Interviewer: A tyrosine on a strand of YqfC, a sporulation protein from Bacillota, offers our nanobody both an aromatic ring and a hydroxyl.

The target sequence is: MDLRRGVSEALDLPKEIMLDLPLISLMGREEITIENHKGILTYGEESIRIGTKAGTLCIRGEDLGLKQLTTDVLVITGKVVALEFLT

The starting nanobody is: QVQLVESGGGLVQAGGSLRLSCAASGFTSSYAIYHWYRQAPGKEREWVAAIESIGGVTHYADSVKGRFTISRDNAKNTVYLQMNSLKPEDTAVYYCNVLAQESDSDVRQYWGQGTQVTVSA

Here is the predicted structure of the unmutated complex.
């Protein structure tokens, strides 16, 4: 059974929904990739707050940094401790 | 090299307005996120507002929503902060900040020198 195929199919929602929602991917606790982000509100080594259509996303961790920042893609590195949507 | 130069600060009475400018130069990336931060004497630096260089999405701290407006002029590569209904609590040094991609795996943060805003009662 290919868990990656199942997750891909579950995330294959209608384009109008997916275009407005963040797609968040973790590589262990060392990288987070956020697609369809709405910019960064605050940036620091222990926390980063990102705007998304689904709300403000807070990444907490240690030695956080940015590896990539484009209009669609944000890649955060470091030791990830928590991922939390703030309301 | 990347340079950020703020201007437009000054002394204003409560209820008044000021417009801050941040002229940016030296970028190699087409996409960046600009921020305004502020720091009052004896306090930690506080985030105020953000704007994307492409798409124009804006965000504001709760303490300034409805009073401050961040905007950008792409042709002049300049970011503005329009501050209305100013309060003594808004007194601080205001800093321009940018996050921009420097290489395939390196995103850098740059700061301006700051501009003083003083709001008298």

How do they meet, with each chain numbered sequentially rather than by an antibody scheme?

Designer: All structures and binding effects here are inferred by computation, not observed. That tyrosine is the target's Tyr43. CDR1, CDR2 and the framework cover the target from His37 to Tyr43, while CDR3 and parts of the other loops lie along its Leu66 to Thr71. Each trial edits the best nanobody so far, the parent, and is compared with it.

Interviewer: The first trial is I54L/L99Y. Ile54 touches the target's Thr71, and Leu99 sits against its Ile40, Tyr43 and Leu66. What happens?

Designer: The pair is predicted to weaken binding greatly, and no reliable pose emerges. Tyrosine may be too bulky for that hydrophobic patch, though either edit could be responsible.

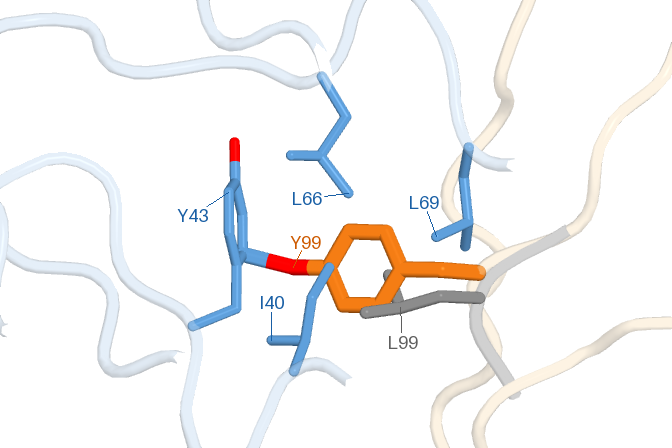
L99Y beside the target's Ile40, Tyr43 and Leu66, with the old side chain gray, the new one orange and target residues blue. These views use one predicted model apiece and draw its polar contacts as dashes; only those that persist from model to model count as bonds in the text.

Interviewer: And E52D/G55N/D106N? Glu52 lies against the target's Lys38 and Gly39, Gly55 has no steady partner, and Asp106 grazes its Lys67.

Designer: These are predicted to destabilize the complex. The pose is uncertain, so contacts cannot explain why.

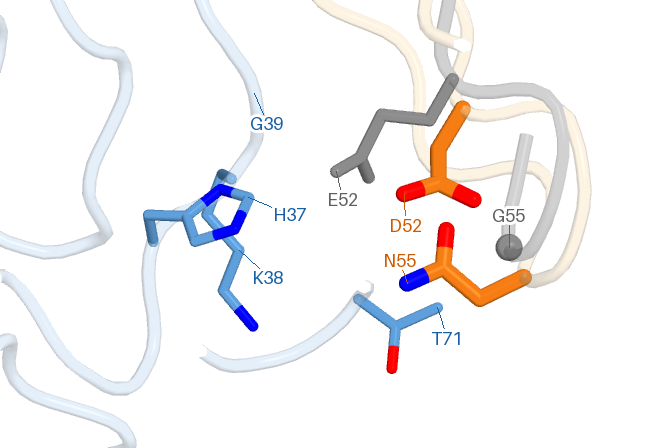
E52D and G55N near the target's His37, Lys38 and Gly39.

Interviewer: In V57L/L99E, Val57 brushes the target's Lys38, and Leu99 again starts on the hydrophobic patch.

Designer: Binding is predicted to weaken sharply, with no dependable pose. Burying a charge where leucine sits is probably costly.

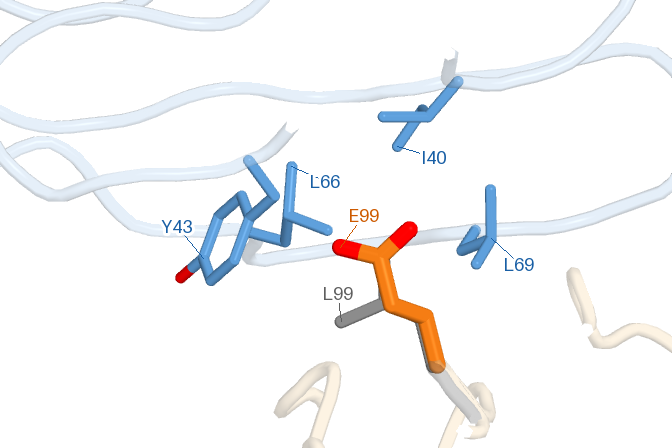
L99E laid onto the parent's pose, near the target's Ile40, Tyr43 and Leu66.

Interviewer: What about Y31M/E52N? Tyr31 rests on the target's His37, Leu69, Thr70 and Thr71, and Glu52 on its Lys38 and Gly39.

Designer: That is predicted to destabilize the complex severely, leaving the placement unclear. Methionine may be a poor substitute for a flat ring spanning those residues.

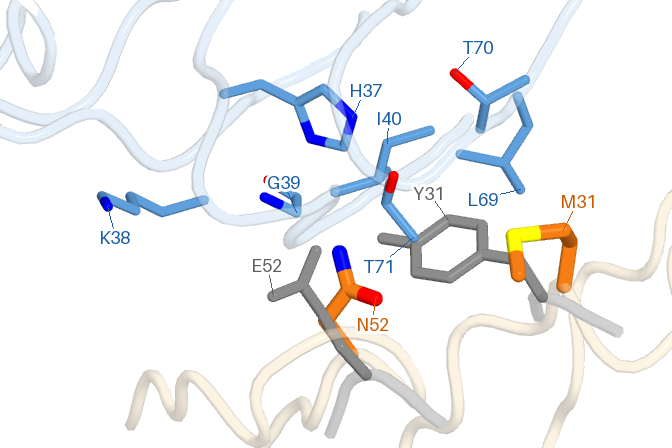
Y31M and E52N with the target's His37, Lys38, Gly39 and Leu69 to Thr71.

Interviewer: E52D/Q109D shortens that same glutamate and replaces Gln109, which leans on the target's Tyr43.

Designer: It is predicted to strengthen binding greatly, and becomes the parent. Asp52 has no steady contact, but Asp109 and the nanobody's Asn97 both touch and hydrogen-bond to Tyr43. A carboxylate is a good acceptor for a tyrosine hydroxyl, which may explain the gain, though neither edit is isolated.

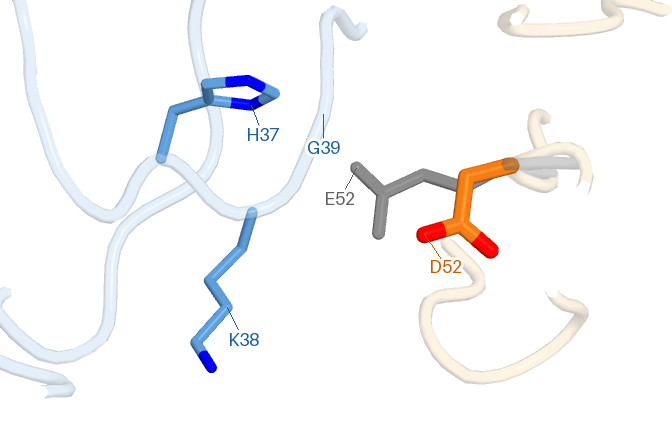
E52D near the target's His37, Lys38 and Gly39.

Interviewer: In T58A/A100L/S105W, only Ser105 starts with a steady contact, the target's Lys67.

Designer: The trio is predicted to stabilize the complex, and is carried forward. Ala58 and Leu100 make no steady contact, while Trp105 spreads over the target's Glu31, Lys67, Gln68 and Val75. That broad ring plausibly outweighs the loss of the nanobody's Asn97 packing and of a backbone hydrogen bond from its Val107 to the target's Leu66.

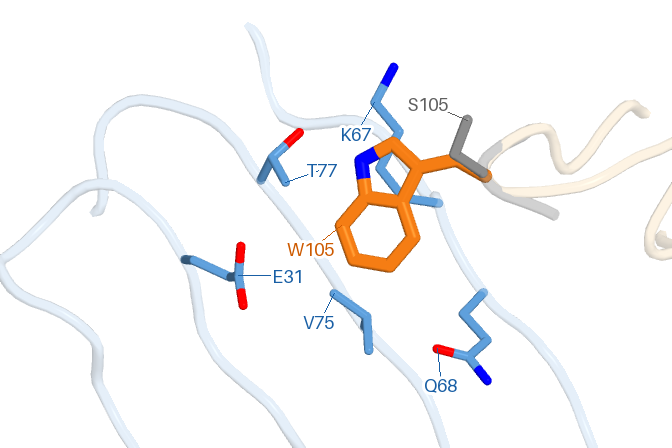
S105W with the target's Glu31, Lys67, Gln68 and Val75.

Interviewer: Y31R/I54F changes the ring between the target's His37 and Thr71, and an isoleucine now just grazing Thr71.

Designer: Predicted binding weakens greatly, and no pose is convincing. Arginine may fit the ring's seat badly, or phenylalanine may crowd the loop.

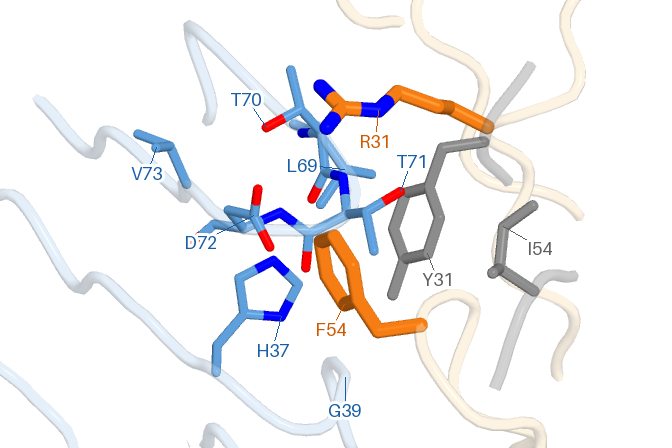
Y31R and I54F laid onto the parent's pose, near the target's His37 and Leu69 to Thr71.

Interviewer: How about H35I/V57Y? His35 hydrogen-bonds to the backbone of the target's Ile40 and Leu41 and touches its Tyr43. Val57 hardly reaches its Lys38.

Designer: Together they are predicted to strengthen binding, giving a new parent. Ile35 keeps only the Tyr43 contact, while Tyr57 lies along Lys38 and hydrogen-bonds to it. The nanobody's Tyr37 gains a hydrogen bond to the target's Thr42, its Ala50 meets Leu41, and its Asn97 packs against Tyr43 again. These gains seem to repay the lost backbone bonds.

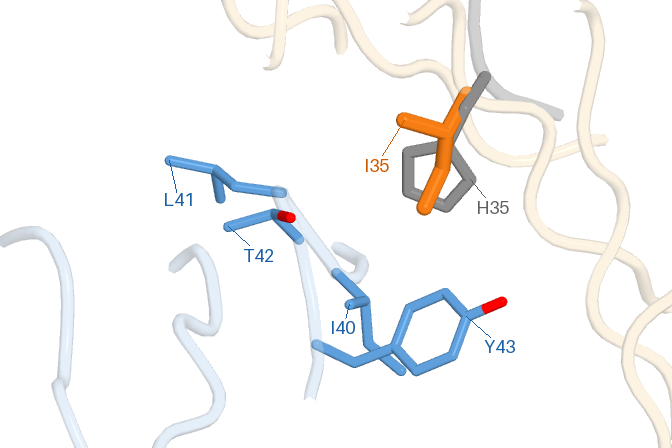
H35I beside the target's Ile40 to Tyr43.

Interviewer: Next is I54L/D104V/V107I. Ile54 touches the target's Thr71, Asp104 skims its Gln68, and Val107 covers its Leu66 to Leu69.

Designer: They are predicted to destabilize the complex considerably. Leu54 and Val104 make only glancing contact, and Ile107 loses Leu69. The nanobody's Gln101 lets go of the target's Lys67 backbone and Gln68, and the bond to Thr42 disappears. Extra bulk may displace CDR3.

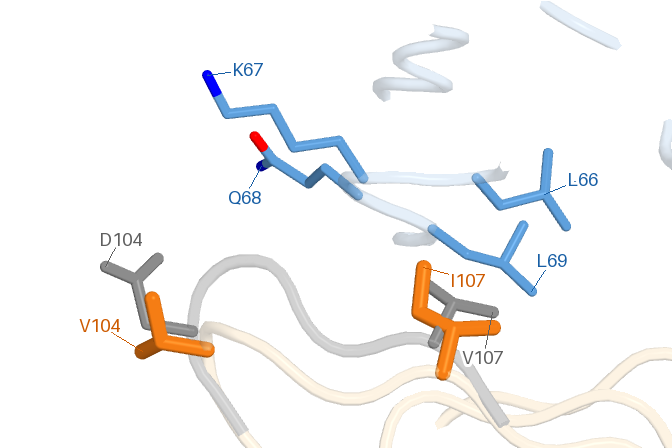
V107I and D104V along the target's Leu66 to Leu69.

Interviewer: Y31W/A50S enlarges the ring by the target's His37 and adds a hydroxyl to the alanine on its Leu41.

Designer: The edits are predicted to weaken binding greatly. Ser50 hydrogen-bonds to the target's Ile40 and Leu41 backbone, but Trp31 loses His37, and the nanobody's Ile33 and Ile35 lose Gly39 and Tyr43 respectively. Its Tyr37 trades Thr42 for the Tyr43 backbone. New hydrogen bonds apparently fail to offset poorer packing.

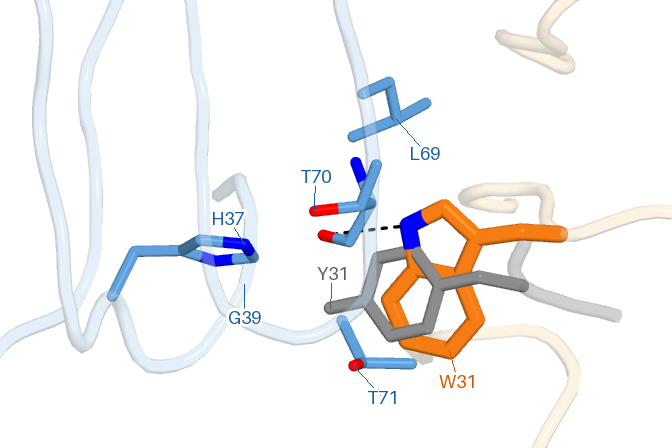
Y31W with the target's His37 and Leu69 to Thr71.

Interviewer: What of Q101R/D104I? Gln101 hydrogen-bonds to the backbone of the target's Lys67 and Leu69, and both old residues touch its Gln68, Asp104 only lightly.

Designer: The complex is predicted to be strongly destabilized, with no trustworthy pose. Glutamine's amide can both donate and accept hydrogen bonds along a strand, whereas arginine's side chain only donates, which may matter here.

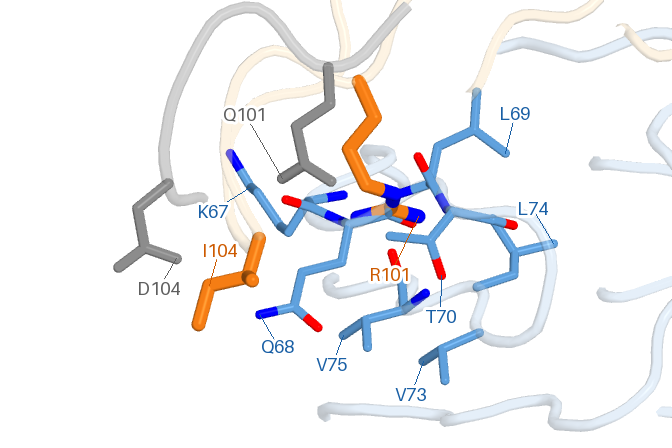
Q101R and D104I laid onto the parent's pose, near the target's Lys67 to Leu69.

Interviewer: In L100Q/D109H, Leu100 brushes the target's Leu69 and Asp109 bonds to its Tyr43.

Designer: This is predicted to weaken binding substantially. Yet both replacements keep those contacts, and Asp104 gains a hydrogen bond to the target's Gln68. The losses lie elsewhere: the nanobody's Tyr37 and Tyr57 hydrogen bonds and its Ala50 packing. Local contacts don't explain that shift.

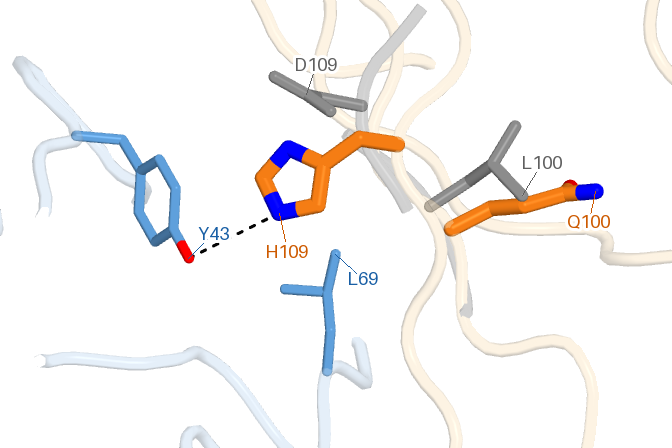
D109H and L100Q with the target's Tyr43 and Leu69.

Interviewer: And I33L/I35F? Ile33 sits on the target's Gly39, Ile40 and Leu69, and Ile35 on its Tyr43.

Designer: They are predicted to destabilize the complex greatly. Phe35 adds the target's Ile40 and Leu41, but Leu33 loses Gly39, and the same Tyr37, Tyr57 and Ala50 interactions vanish. The larger ring may wedge the surfaces apart.

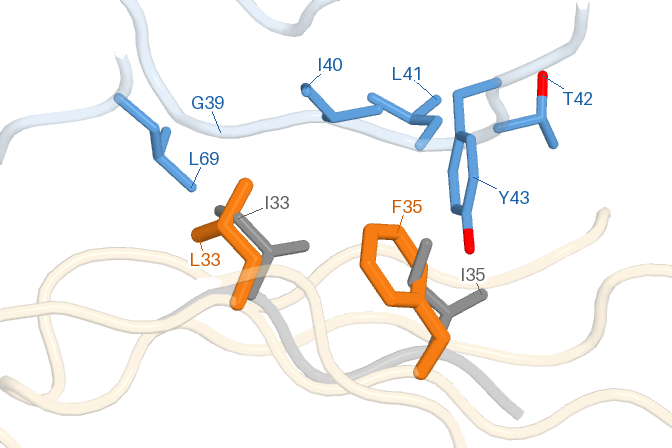
I33L and I35F beside the target's Gly39 to Tyr43 and Leu69.

Interviewer: H59M/V107Y replaces a histidine that bonds to the target's Lys38 backbone and touches its Leu41, plus the valine over its Leu66 to Leu69.

Designer: Binding is predicted to weaken drastically, and the pose is unresolved. Methionine cannot reproduce that bond, and tyrosine may overfill valine's space.

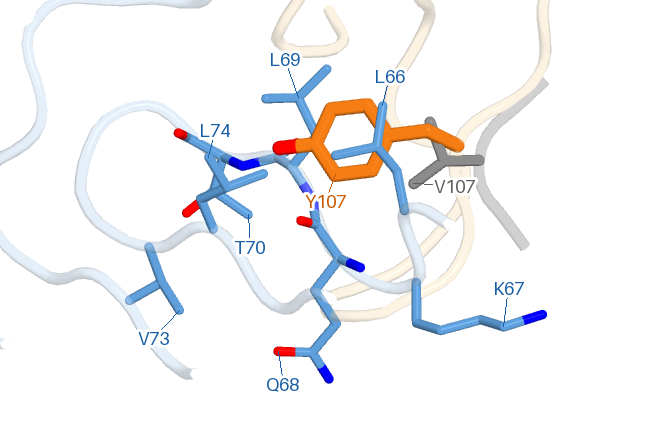
V107Y laid onto the parent's pose, along the target's Leu66 to Leu69.

Interviewer: With Y57G/D104N, the old residues are the tyrosine bonded to the target's Lys38 and the aspartate skimming its Gln68.

Designer: That pair is predicted to destabilize the complex heavily. Neither replacement holds a steady contact. Losing the ring and hydroxyl at Lys38 is a likely cost, although Asp104 could matter too.

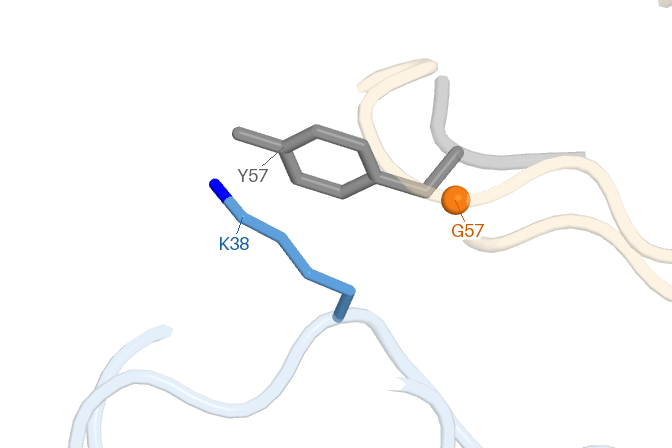
Y57G beside the target's Lys38.

Interviewer: Y57A/D109R changes that tyrosine again, along with the aspartate on the target's Tyr43.

Designer: It is predicted to weaken binding greatly, without a credible pose. Alanine cannot bond to Lys38, and arginine puts a long, positive side chain where a short acceptor sits. Both may contribute.

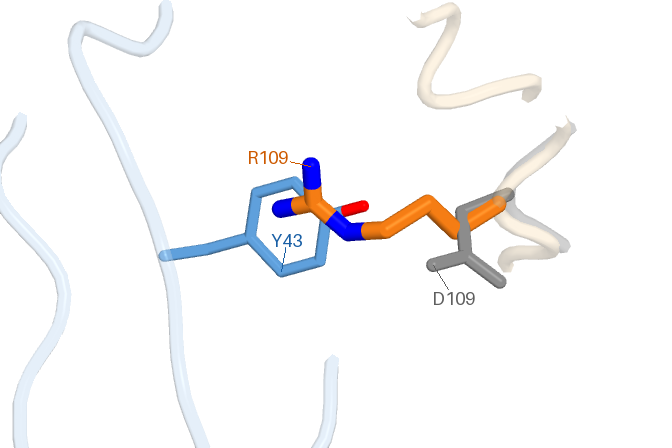
D109R laid onto the parent's pose, beside the target's Tyr43.

Interviewer: What about Y31S/L99D, at the ring by the target's His37 and the leucine on its Ile40, Tyr43 and Leu66?

Designer: These are predicted to destabilize the complex severely, and no clear pose remains. Small polar residues probably leave both surfaces poorly covered.

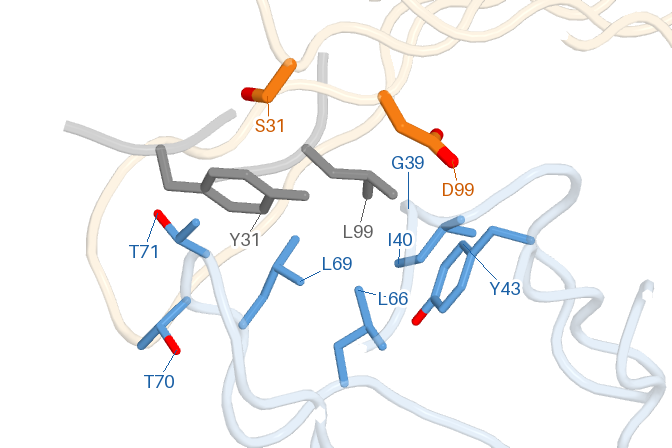
L99D and Y31S with the target's Ile40, Tyr43, Leu66 and Leu69 to Thr71.

Interviewer: I35H/Y57A restores histidine where isoleucine touches the target's Tyr43, and trims the tyrosine on its Lys38.

Designer: Binding is predicted to weaken. His35 regains its backbone bonds, and Ala57 touches Lys38 without a hydrogen bond. The nanobody's Tyr37 bond and its Ala50 and Asn97 packing are lost, suggesting again that histidine's bonds are worth less than what the parent has.

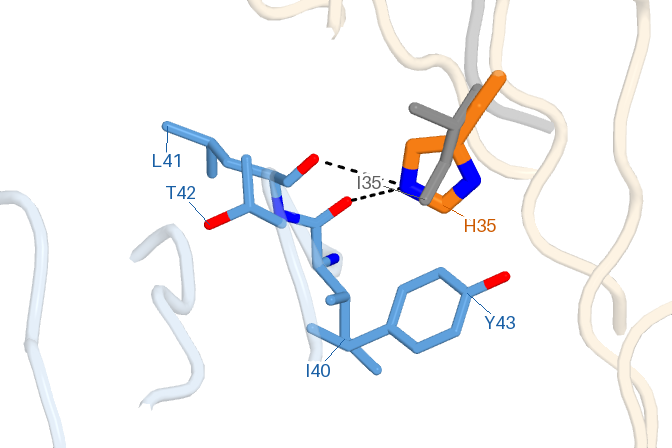
I35H beside the target's Ile40 to Tyr43.

Interviewer: Which design is best overall?

Designer: The one carrying H35I/E52D/V57Y/T58A/A100L/S105W/Q109D. It has a confidently modelled interface and is predicted to stabilize the complex greatly relative to the start.

Its sequence is: QVQLVESGGGLVQAGGSLRLSCAASGFTSSYAIYIWYRQAPGKEREWVAAIDSIGGYAHYADSVKGRFTISRDNAKNTVYLQMNSLKPEDTAVYYCNVLLQESDWDVRDYWGQGTQVTVSA

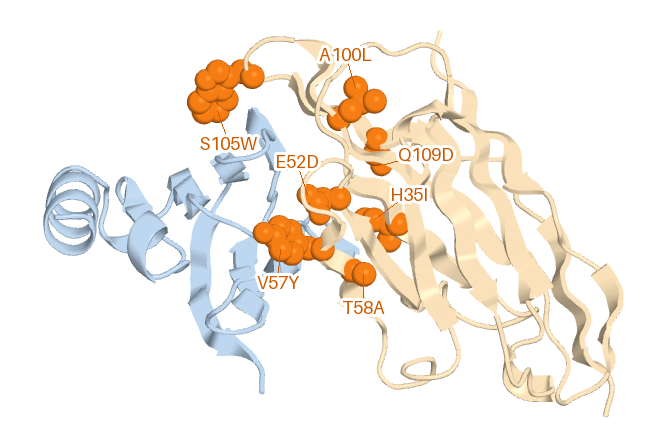
The final complex, with the target pale blue, the nanobody pale orange and side chains that differ from the start as orange spheres.

Interviewer: So what does this target want from a binder?

Designer: The predictions favor surrounding its Tyr43 with hydrogen-bonding partners, Asp109 and Asn97, and compact hydrophobic residues, Ile35 and Leu99. They favor aromatic rings at the edges: Tyr31 by the target's His37, Tyr57 on its Lys38, and Trp105 over its Lys67, Val75 and Thr77. The nanobody's Gln101, His59 and Trp47 supply bonds to the target's backbone, its Tyr37 bonds to Thr42, and its Ile33 and Val107 provide close packing.

Since the edits come in groups, individual preferences remain inferences. Still, the predictions argue against charge at nanobody position 99, more bulk at 35, 99 or 107, and replacing Tyr31, Tyr57 or Asp109.